Side-chain substitutions in a nanobody against gamma-glutamylcyclotransferase

This site on gamma-glutamylcyclotransferase from Motiliproteus sets many arginines beside hydrophobic patches and small polar groups. A binder must cover the nonpolar surface while leaving charged and polar groups with partners or access to water. All structures and changes in binding described here are computed, not measured.

Target sequence: MNSSMRHPARQVLYLAYGSNLHPQRLGARLSRCTLVARVEIADRRLDFSKRGRDGSGKCTLTELPGHTSFGALFQIPADQIPLLDRIEGGYQRLSIGLDLDGKRQEGFTYLAEPALIETTLLPFDWYLALVTLGARYLGLPPQYQQQLAIQQSRQDLRPEAEVSYQQIAPLDHPDHRRCQHELLEAKLIDWRI

Starting nanobody sequence: QVQLQESGGGLVQPGGSLRLSCAASGSIFNIIMMGWYRQAPGKQREQVATITDAGATDYADSVKGRFTISRDNAKNTVYLQMNSLKPEDTAVYYCNAKRLLDSGIVISSWGQGTQVTVSS

Folding the sequences together gives this model.
């Protein structure tokens, strides 16, 4: 059988909760992505304890009963997963169960490898700004945004940091996206190790 | 820094073929994706085809089945084989390389562009 049938690329659901919250940020890193939903993440606290290659704290989620974190759900082509795995060095990819607008769905996310968790780290201020602007873009709850506003950070004094600081202004657009009212609502309902 | 050298553009009749090449040099070890974009006069630059370091490809709908992106990792070169060319493929074609920095930032480098003209 030599006939070639064109099939749409298989799509998968990716949960972001850190600097990939903003679709322009994620879109710069992948060939395509579609923002689908805001996600409620029960019994997890966002912190900056994952050691990055640059020595700074990057986001992960730490189990903490009674605390709620939030994320963004993106649809991406399945063949982009290896690229995202490379970008997310030092994280473990894991499957998750989601309630997306009342329907059960499967997706994936990244959590810090245990060996790379270091609770004394601070994020660079540009990295925290990316997370904060993503939360603002999505319209995440005001108390959650206030939690980000008081997070400690440090200045990136490395000579190469200028490129990182240049990422902020394009995301800090005063005419915020009107897509917030078009987003679906989701809840992370289980973690599948 | 990454430098990109494109070649292979030119004038071709409708239905013809061209092969574009883009050689990358300089600080190339963190390139995660390369690709081709095009821009016709008065239009926005659009993605044509991309290929990741793992070999995954993505194509604009307008070129699927006619164009093929490939790469030679030993030469740090990507190719765009363009078959069944149409007048609407006329544009300047730009090579792009995305590099992942230790900070997690992805930056792009662009070539100077090569003209493709499809005309009888």
């Amino acid at each position: 059988m030599n006939s070639s049938m064109r099939h749409p690329a298989r799509q998968v659901l990716y949960l972001a909760y850190g600097s990939n919250l903003h679709p322009q940020r994620l879109g710069a890193r992948l060939s395509r992505c579609t923002l689908v939903a805001r996600v409620e993440i029960a019994d997890r606290r966002l912190d900056f304890s994952k050691r990055g290659r640059d020595g700074s704290g990057k986001c992960t989620l730490t189990e903490l009963p009674g605390h709620t974190s939030f994320g963004a759900l993106f649809q991406i082509p399945a063949d982009q997963i290896p690229l995202l795995d490379r970008i997310e060095g030092g994280y473990q990819r894991l499957s998750i169960g989601l309630d997306l607008d009342g329907k059960r769905q499967e997706g994936f996310t990244y959590l810090a490898e245990p060996a790379l968790i270091e609770t004394t780290l601070l994020p660079f201020d540009w990295y925290l700004a990316l997370v904060t602007l993503g939360a603002r873009y999505l319209g995440l709850p005001p108390q959650y945004q206030q939690q980000l506003a008081i997070q400690q950070s440090r200045q990136d004094l490395r000579p190469e940091a200028e490129v990182s600081y240049q990422q902020i202004a394009p995301l800090d657009h005063p005419d915020h996206r009107r897509c917030q009212h078009e987003l679906l609502e989701a809840k992370l309902i289980d973690w599948r190790i | 820094q990454v430098q990109l050298q494109e070649s292979g553009g030119g004038l071709v009749q409708p239905g013809g073929s061209l092969r574009l090449s883009c050689a990358a040099s300089g600080s190339i070890f963190n390139i995660i994706m390369m690709g081709w974009y095009r821009q016709a006069p008065g239009k926005q630059r659009e993605q044509v085809a991309t290929i990741t370091d793992a070999g995954a490809t993505d194509y604009a709908d307008s070129v699927k089945g006619r164009f093929t992106i490939s790469r030679d990792n030993a030469k740090n070169t990507v190719y765009l084989q363009m078959n069944s060319l149409k007048p609407e493929d006329t544009a300047v074609y730009y090579c792009n390389a995305k590099r992942l920095l230790d900070s997690g930032i992805v930056i792009s480098s662009w070539g100077q562009g090569t003209q493709v003209t499809v005309s009888s």

Residues are numbered sequentially along each chain, not by an antibody scheme. Every substitution is in the binder, and each variant is built on and compared with the best design so far.

(1) M33->V in CDR1 is paired with D58->N in CDR2. M33 rests against target L30 and S31, while D58 touches target S31 and forms a salt bridge with R32. Predicted binding is weaker, and both are dropped. The binder shifts, with V33 meeting target L83 and N58 hydrogen-bonding to target D79. The lost charge pair and the shorter side chain at 33 could each contribute.

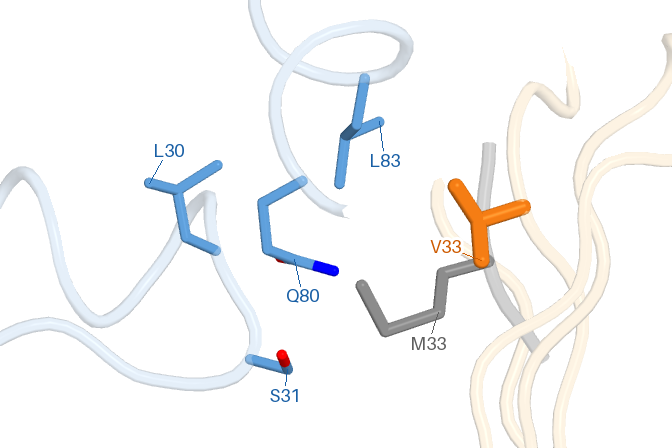
M33->V with target L30, S31, Q80 and L83, showing the old side chain in gray, the new in orange and target residues in blue. Here and below, any dashes link polar atoms that lie close in one sampled model; a bond that most other predictions lack is treated as absent in the text.

(2) I31->A trims a CDR1 residue that only grazes target R86. Predicted affinity is essentially unchanged, so I31 stays. Alanine has no steady target contact, and gains and losses nearby appear to cancel.

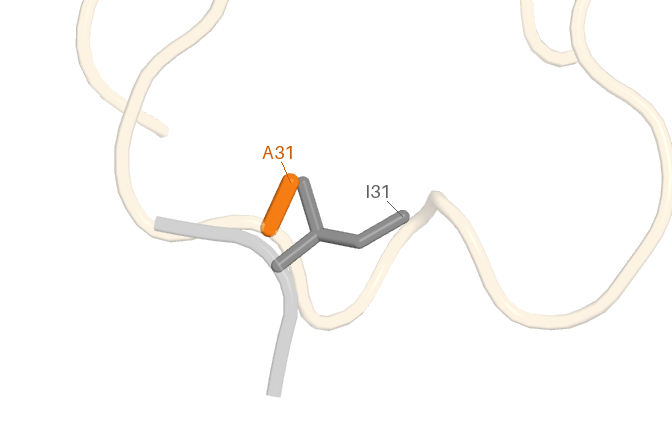
I31->A, with no target residue close enough to draw.

(3) I107->L rearranges a CDR3 side chain that brushes target V163. Predicted binding stays about level, and I107 is retained. Leucine makes the same marginal contact, where branching probably matters little.

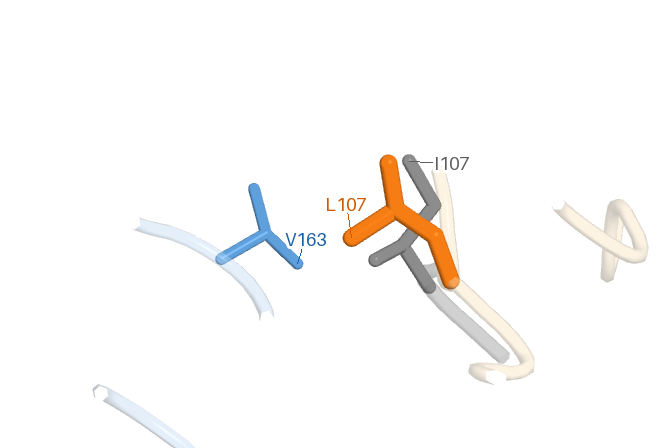
I107->L with target V163.

(4) L101->F puts an aromatic ring at another CDR3 position that lightly touches target V163. The variant is expected to be a weaker binder and is set aside. Phenylalanine finds no stable contact, although losing so faint a touch hardly explains the decline.

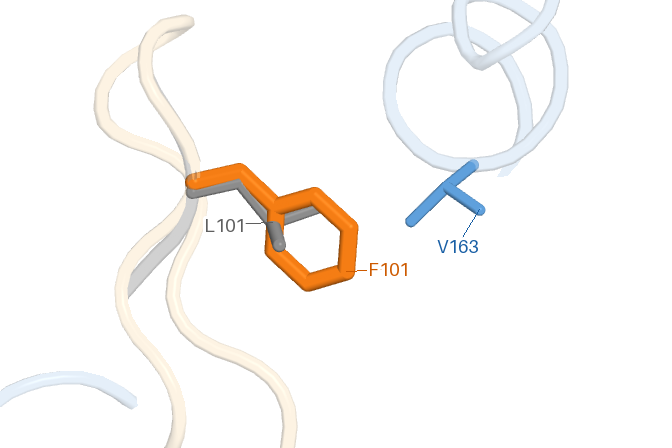
L101->F with target V163.

(5) L101->I exchanges the same leucine, at the fringe of target V163, for its isomer. Predicted affinity falls, and L101 remains. Isoleucine still grazes V163, and binder S103 and I107 even gain contacts. Since both replacements fare worse, leucine may help shape the loop.

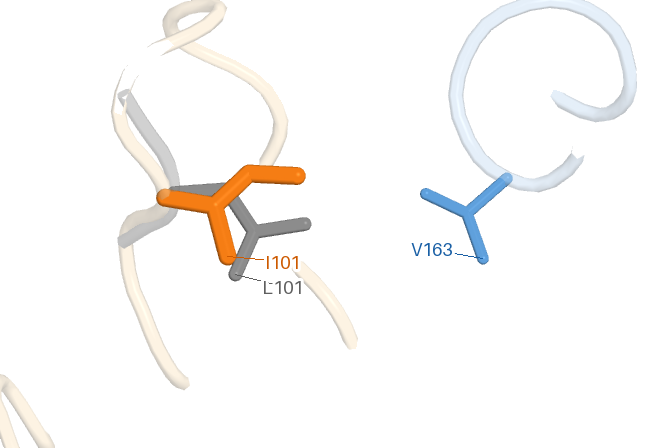
L101->I with target V163.

(6) L100->S and I105->M alter CDR3 together. L100 lies against target R86 and I87, and I105 against target W126, S164 and Q167. Predicted binding is much weaker, and neither is kept. The complex cannot be modelled reliably. Loss of leucine's hydrophobic cover is a plausible cause, but the methionine's effect cannot be separated from it.

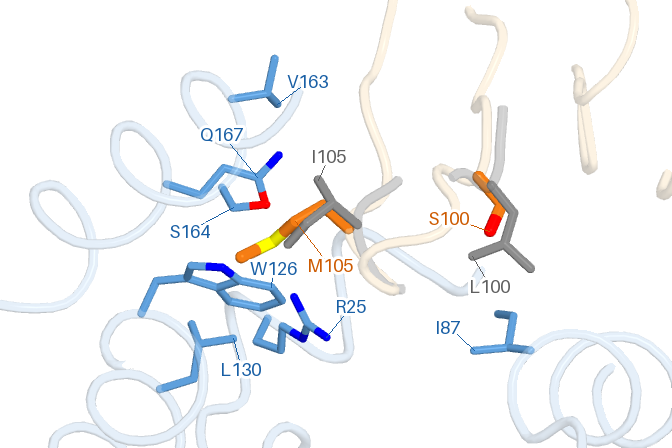
L100->S and I105->M with target residues including I87, W126, S164 and Q167.

(7) F29->Y in CDR1 accompanies D53->E in CDR2. F29 has only a glancing contact with target R86, whereas D53 packs against that arginine and forms a salt bridge with it. Predicted affinity rises sharply, making this the best design so far. Y29 and E53 preserve those contacts, and binder M33 now also reaches target L83. Glutamate's extra length may improve the salt bridge geometry, but neither substitution is tested alone.

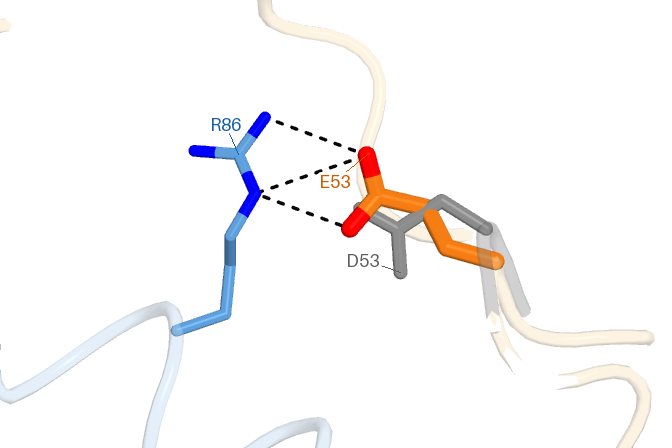
D53->E with target R86.

(8) D102->H and S103->M change adjacent CDR3 residues. D102 sits against target R53, while S103 touches target W126 and hydrogen-bonds through its backbone to K58. The result is expected to be a far weaker binder and is discarded. No dependable binding arrangement emerges. Removing an acid beside arginine, crowding the serine's space, or both could be responsible.

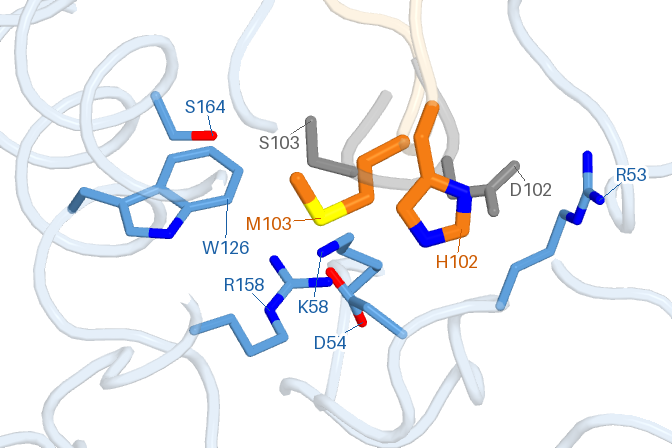
D102->H and S103->M with target residues including R53, K58 and W126.

(9) I32->L in CDR1 is combined with V106->F in CDR3. I32 contacts target L83, R86 and I87, and V106 contacts target R29. Predicted binding hardly changes, so neither is adopted. L32 lets go of target I87, while F106 reaches it and keeps R29. With binder L100 also leaving I87, the packing seems redistributed without net benefit.

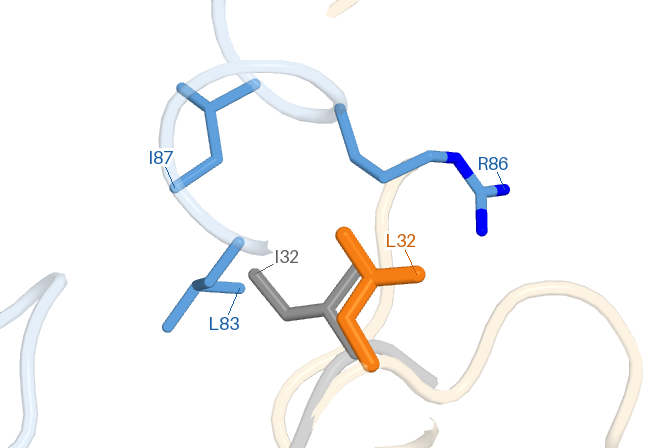
I32->L with target L83, R86 and I87.

(10) D58->W replaces the CDR2 acid that touches target S31 and pairs with R32. Predicted affinity falls, and D58 is retained. Tryptophan still covers S31, but the salt bridge disappears and binder M33 leaves target L30. Together with variant 1, this suggests that the negative charge matters.

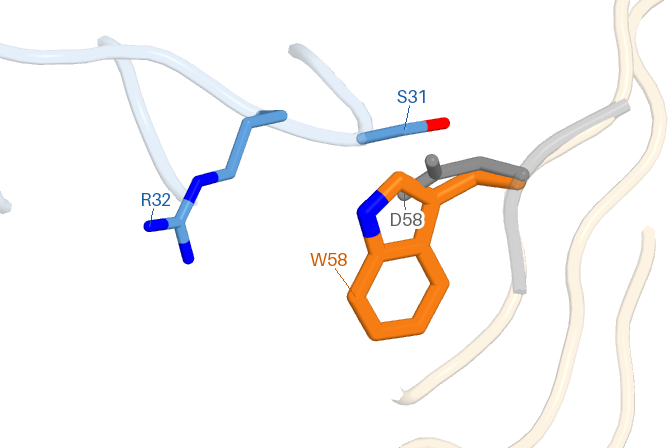
D58->W with target S31 and R32.

(11) I105->T places a smaller, polar residue in CDR3 where isoleucine meets target W126, S164 and Q167. Predicted binding is stronger, and this becomes the best design so far. T105 gives up W126, packs against target V163 and Q167, and hydrogen-bonds to S164 and Q167. Binder S103 also bonds to S164. Threonine probably suits this partly polar helix face because it adds a hydroxyl while keeping a methyl for packing.

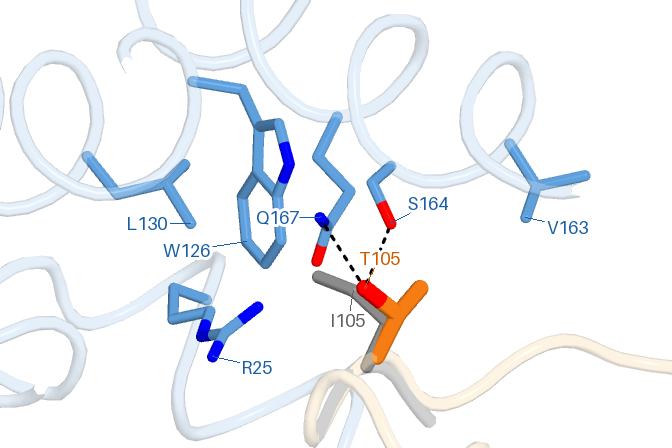
I105->T with target residues including W126, V163, S164 and Q167.

(12) I107->E introduces an acid at a CDR3 position that now rests on target V163. Predicted affinity holds roughly steady, and the substitution is not taken forward. Glutamate maintains the contact, presumably through its methylenes. Binder T105 loses its hydrogen bond to target Q167, but new bonds to target R86 and S31 may compensate.

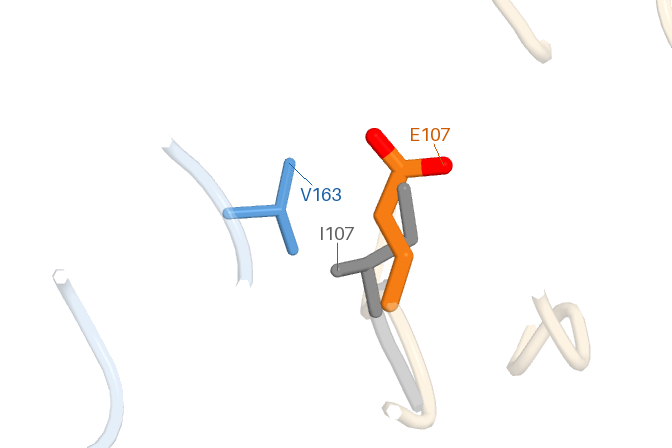
I107->E with target V163.

(13) T50->V swaps a hydroxyl for a methyl at a CDR2 position that skims target S31. The variant is expected to be a stronger binder and becomes the best design so far. V50 itself remains barely in contact. However, binder D58 and framework residue Q47 gain hydrogen bonds to S31, binder N30 bonds to target R86, and binder K64 moves away from the like charge of target R32. Although some other contacts are lost, valine may help indirectly by settling its neighbours.

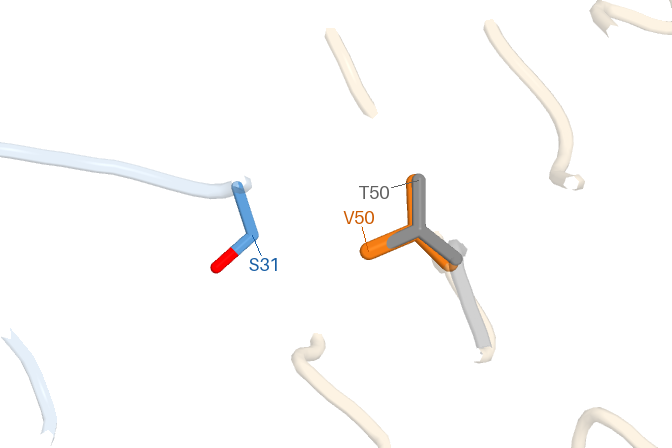
T50->V with target S31.

(14) I107->K brings a positive charge to the CDR3 residue lying on target V163. Predicted binding is about the same, so isoleucine stays. Lysine keeps the contact, though binder K98 loses its hydrogen bond to the backbone of target A28. Tolerance of either charge suggests a partly exposed position.

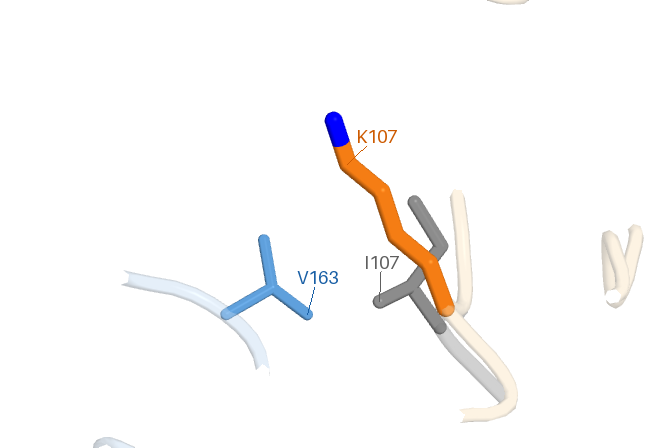
I107->K with target V163.

(15) M33->Q substitutes an amide for the CDR1 methionine against target L30 and S31. Predicted binding weakens, and M33 is kept. As in variant 1, the binder shifts and residue 33 ends up on target L83. The hydrogen bonds from binder N30 and Q47 are also lost. Methionine's combination of length and nonpolar character, which neither valine nor glutamine matches, probably helps hold the binder in position.

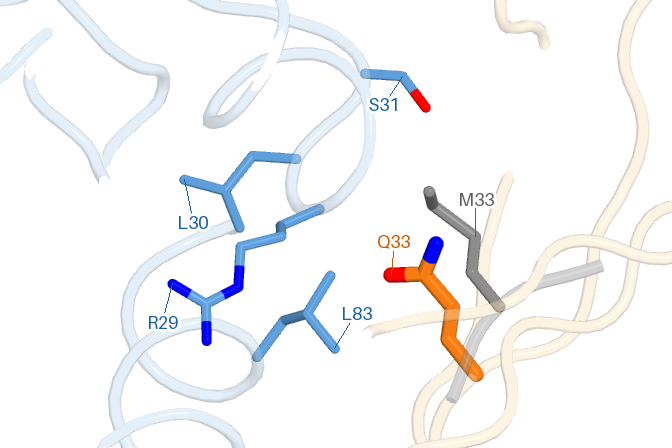
M33->Q with target R29, L30, S31 and L83.

(16) T57->V removes a hydroxyl from a CDR2 residue that only brushes target D79. Predicted affinity shows no clear change, and T57 remains. Valine is equally peripheral, so the hydroxyl appears to contribute little.

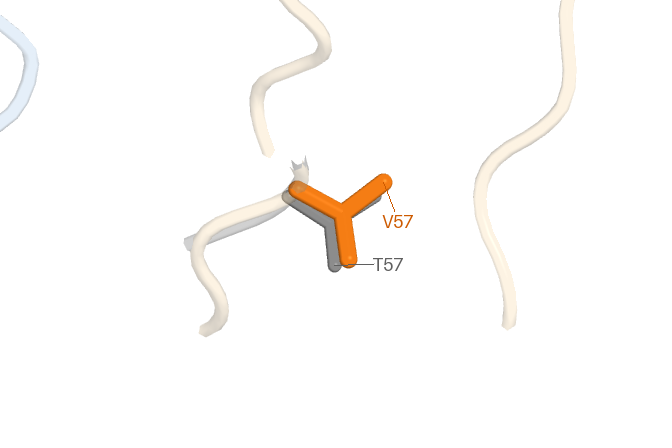
T57->V, with no target residue close enough to draw.

(17) Y59->T shortens a CDR2 residue that lies against target M5 and hydrogen-bonds through its backbone to R32. The variant is expected to bind about as well and is not adopted. Threonine loses both interactions and merely grazes R32, suggesting that they are dispensable.

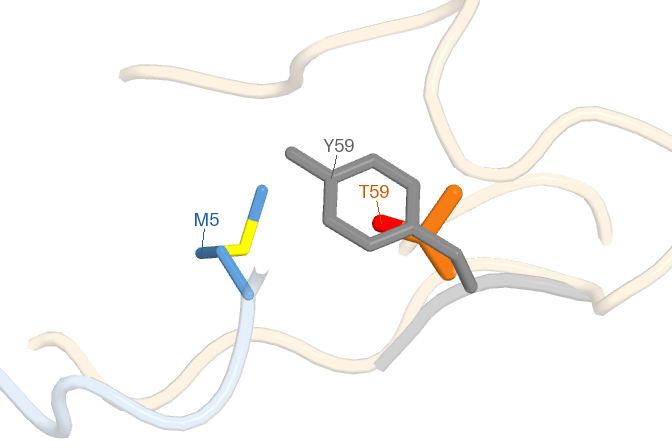
Y59->T with target M5.

The best design overall is variant 13, which carries F29->Y, T50->V, D53->E and I105->T. Its predicted binding is much stronger than that of the starting nanobody, and its interface is modelled with confidence.

Final sequence: QVQLQESGGGLVQPGGSLRLSCAASGSIYNIIMMGWYRQAPGKQREQVAVITEAGATDYADSVKGRFTISRDNAKNTVYLQMNSLKPEDTAVYYCNAKRLLDSGTVISSWGQGTQVTVSS

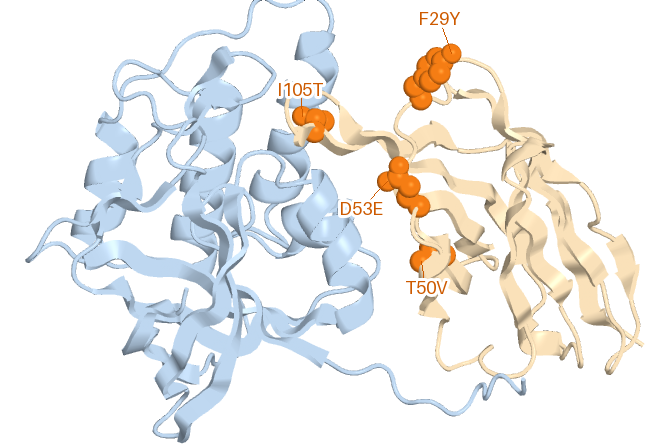
The final complex, with the target pale blue, the binder pale orange and side chains that differ from the start as orange spheres.

The predictions favor a binder that meets this target's arginines with acids: E53 at target R86, introduced together with Y29, and D58 at target R32. They favor nonpolar packing alongside, with binder M33 on target L30 and S31, and binder I32 and L100 on target R86 and I87. Position 105 does best with a small hydroxyl-bearing side chain facing target S164 and Q167. Valine at 50 and leucine at 101 are preferred despite little direct contact, while the substitutions tried at binder positions 31, 57, 59 and 107 make little difference.

The predictions argue against removing the charge at 58, replacing M33 with a shorter or polar residue, or exchanging L101. The largest predicted losses come from paired CDR3 substitutions at 100 and 105, and at 102 and 103. Individual contributions there are unresolved, so the cautious choice is to keep L100 hydrophobic, D102 acidic beside target R53, and S103 small beside target K58 and W126.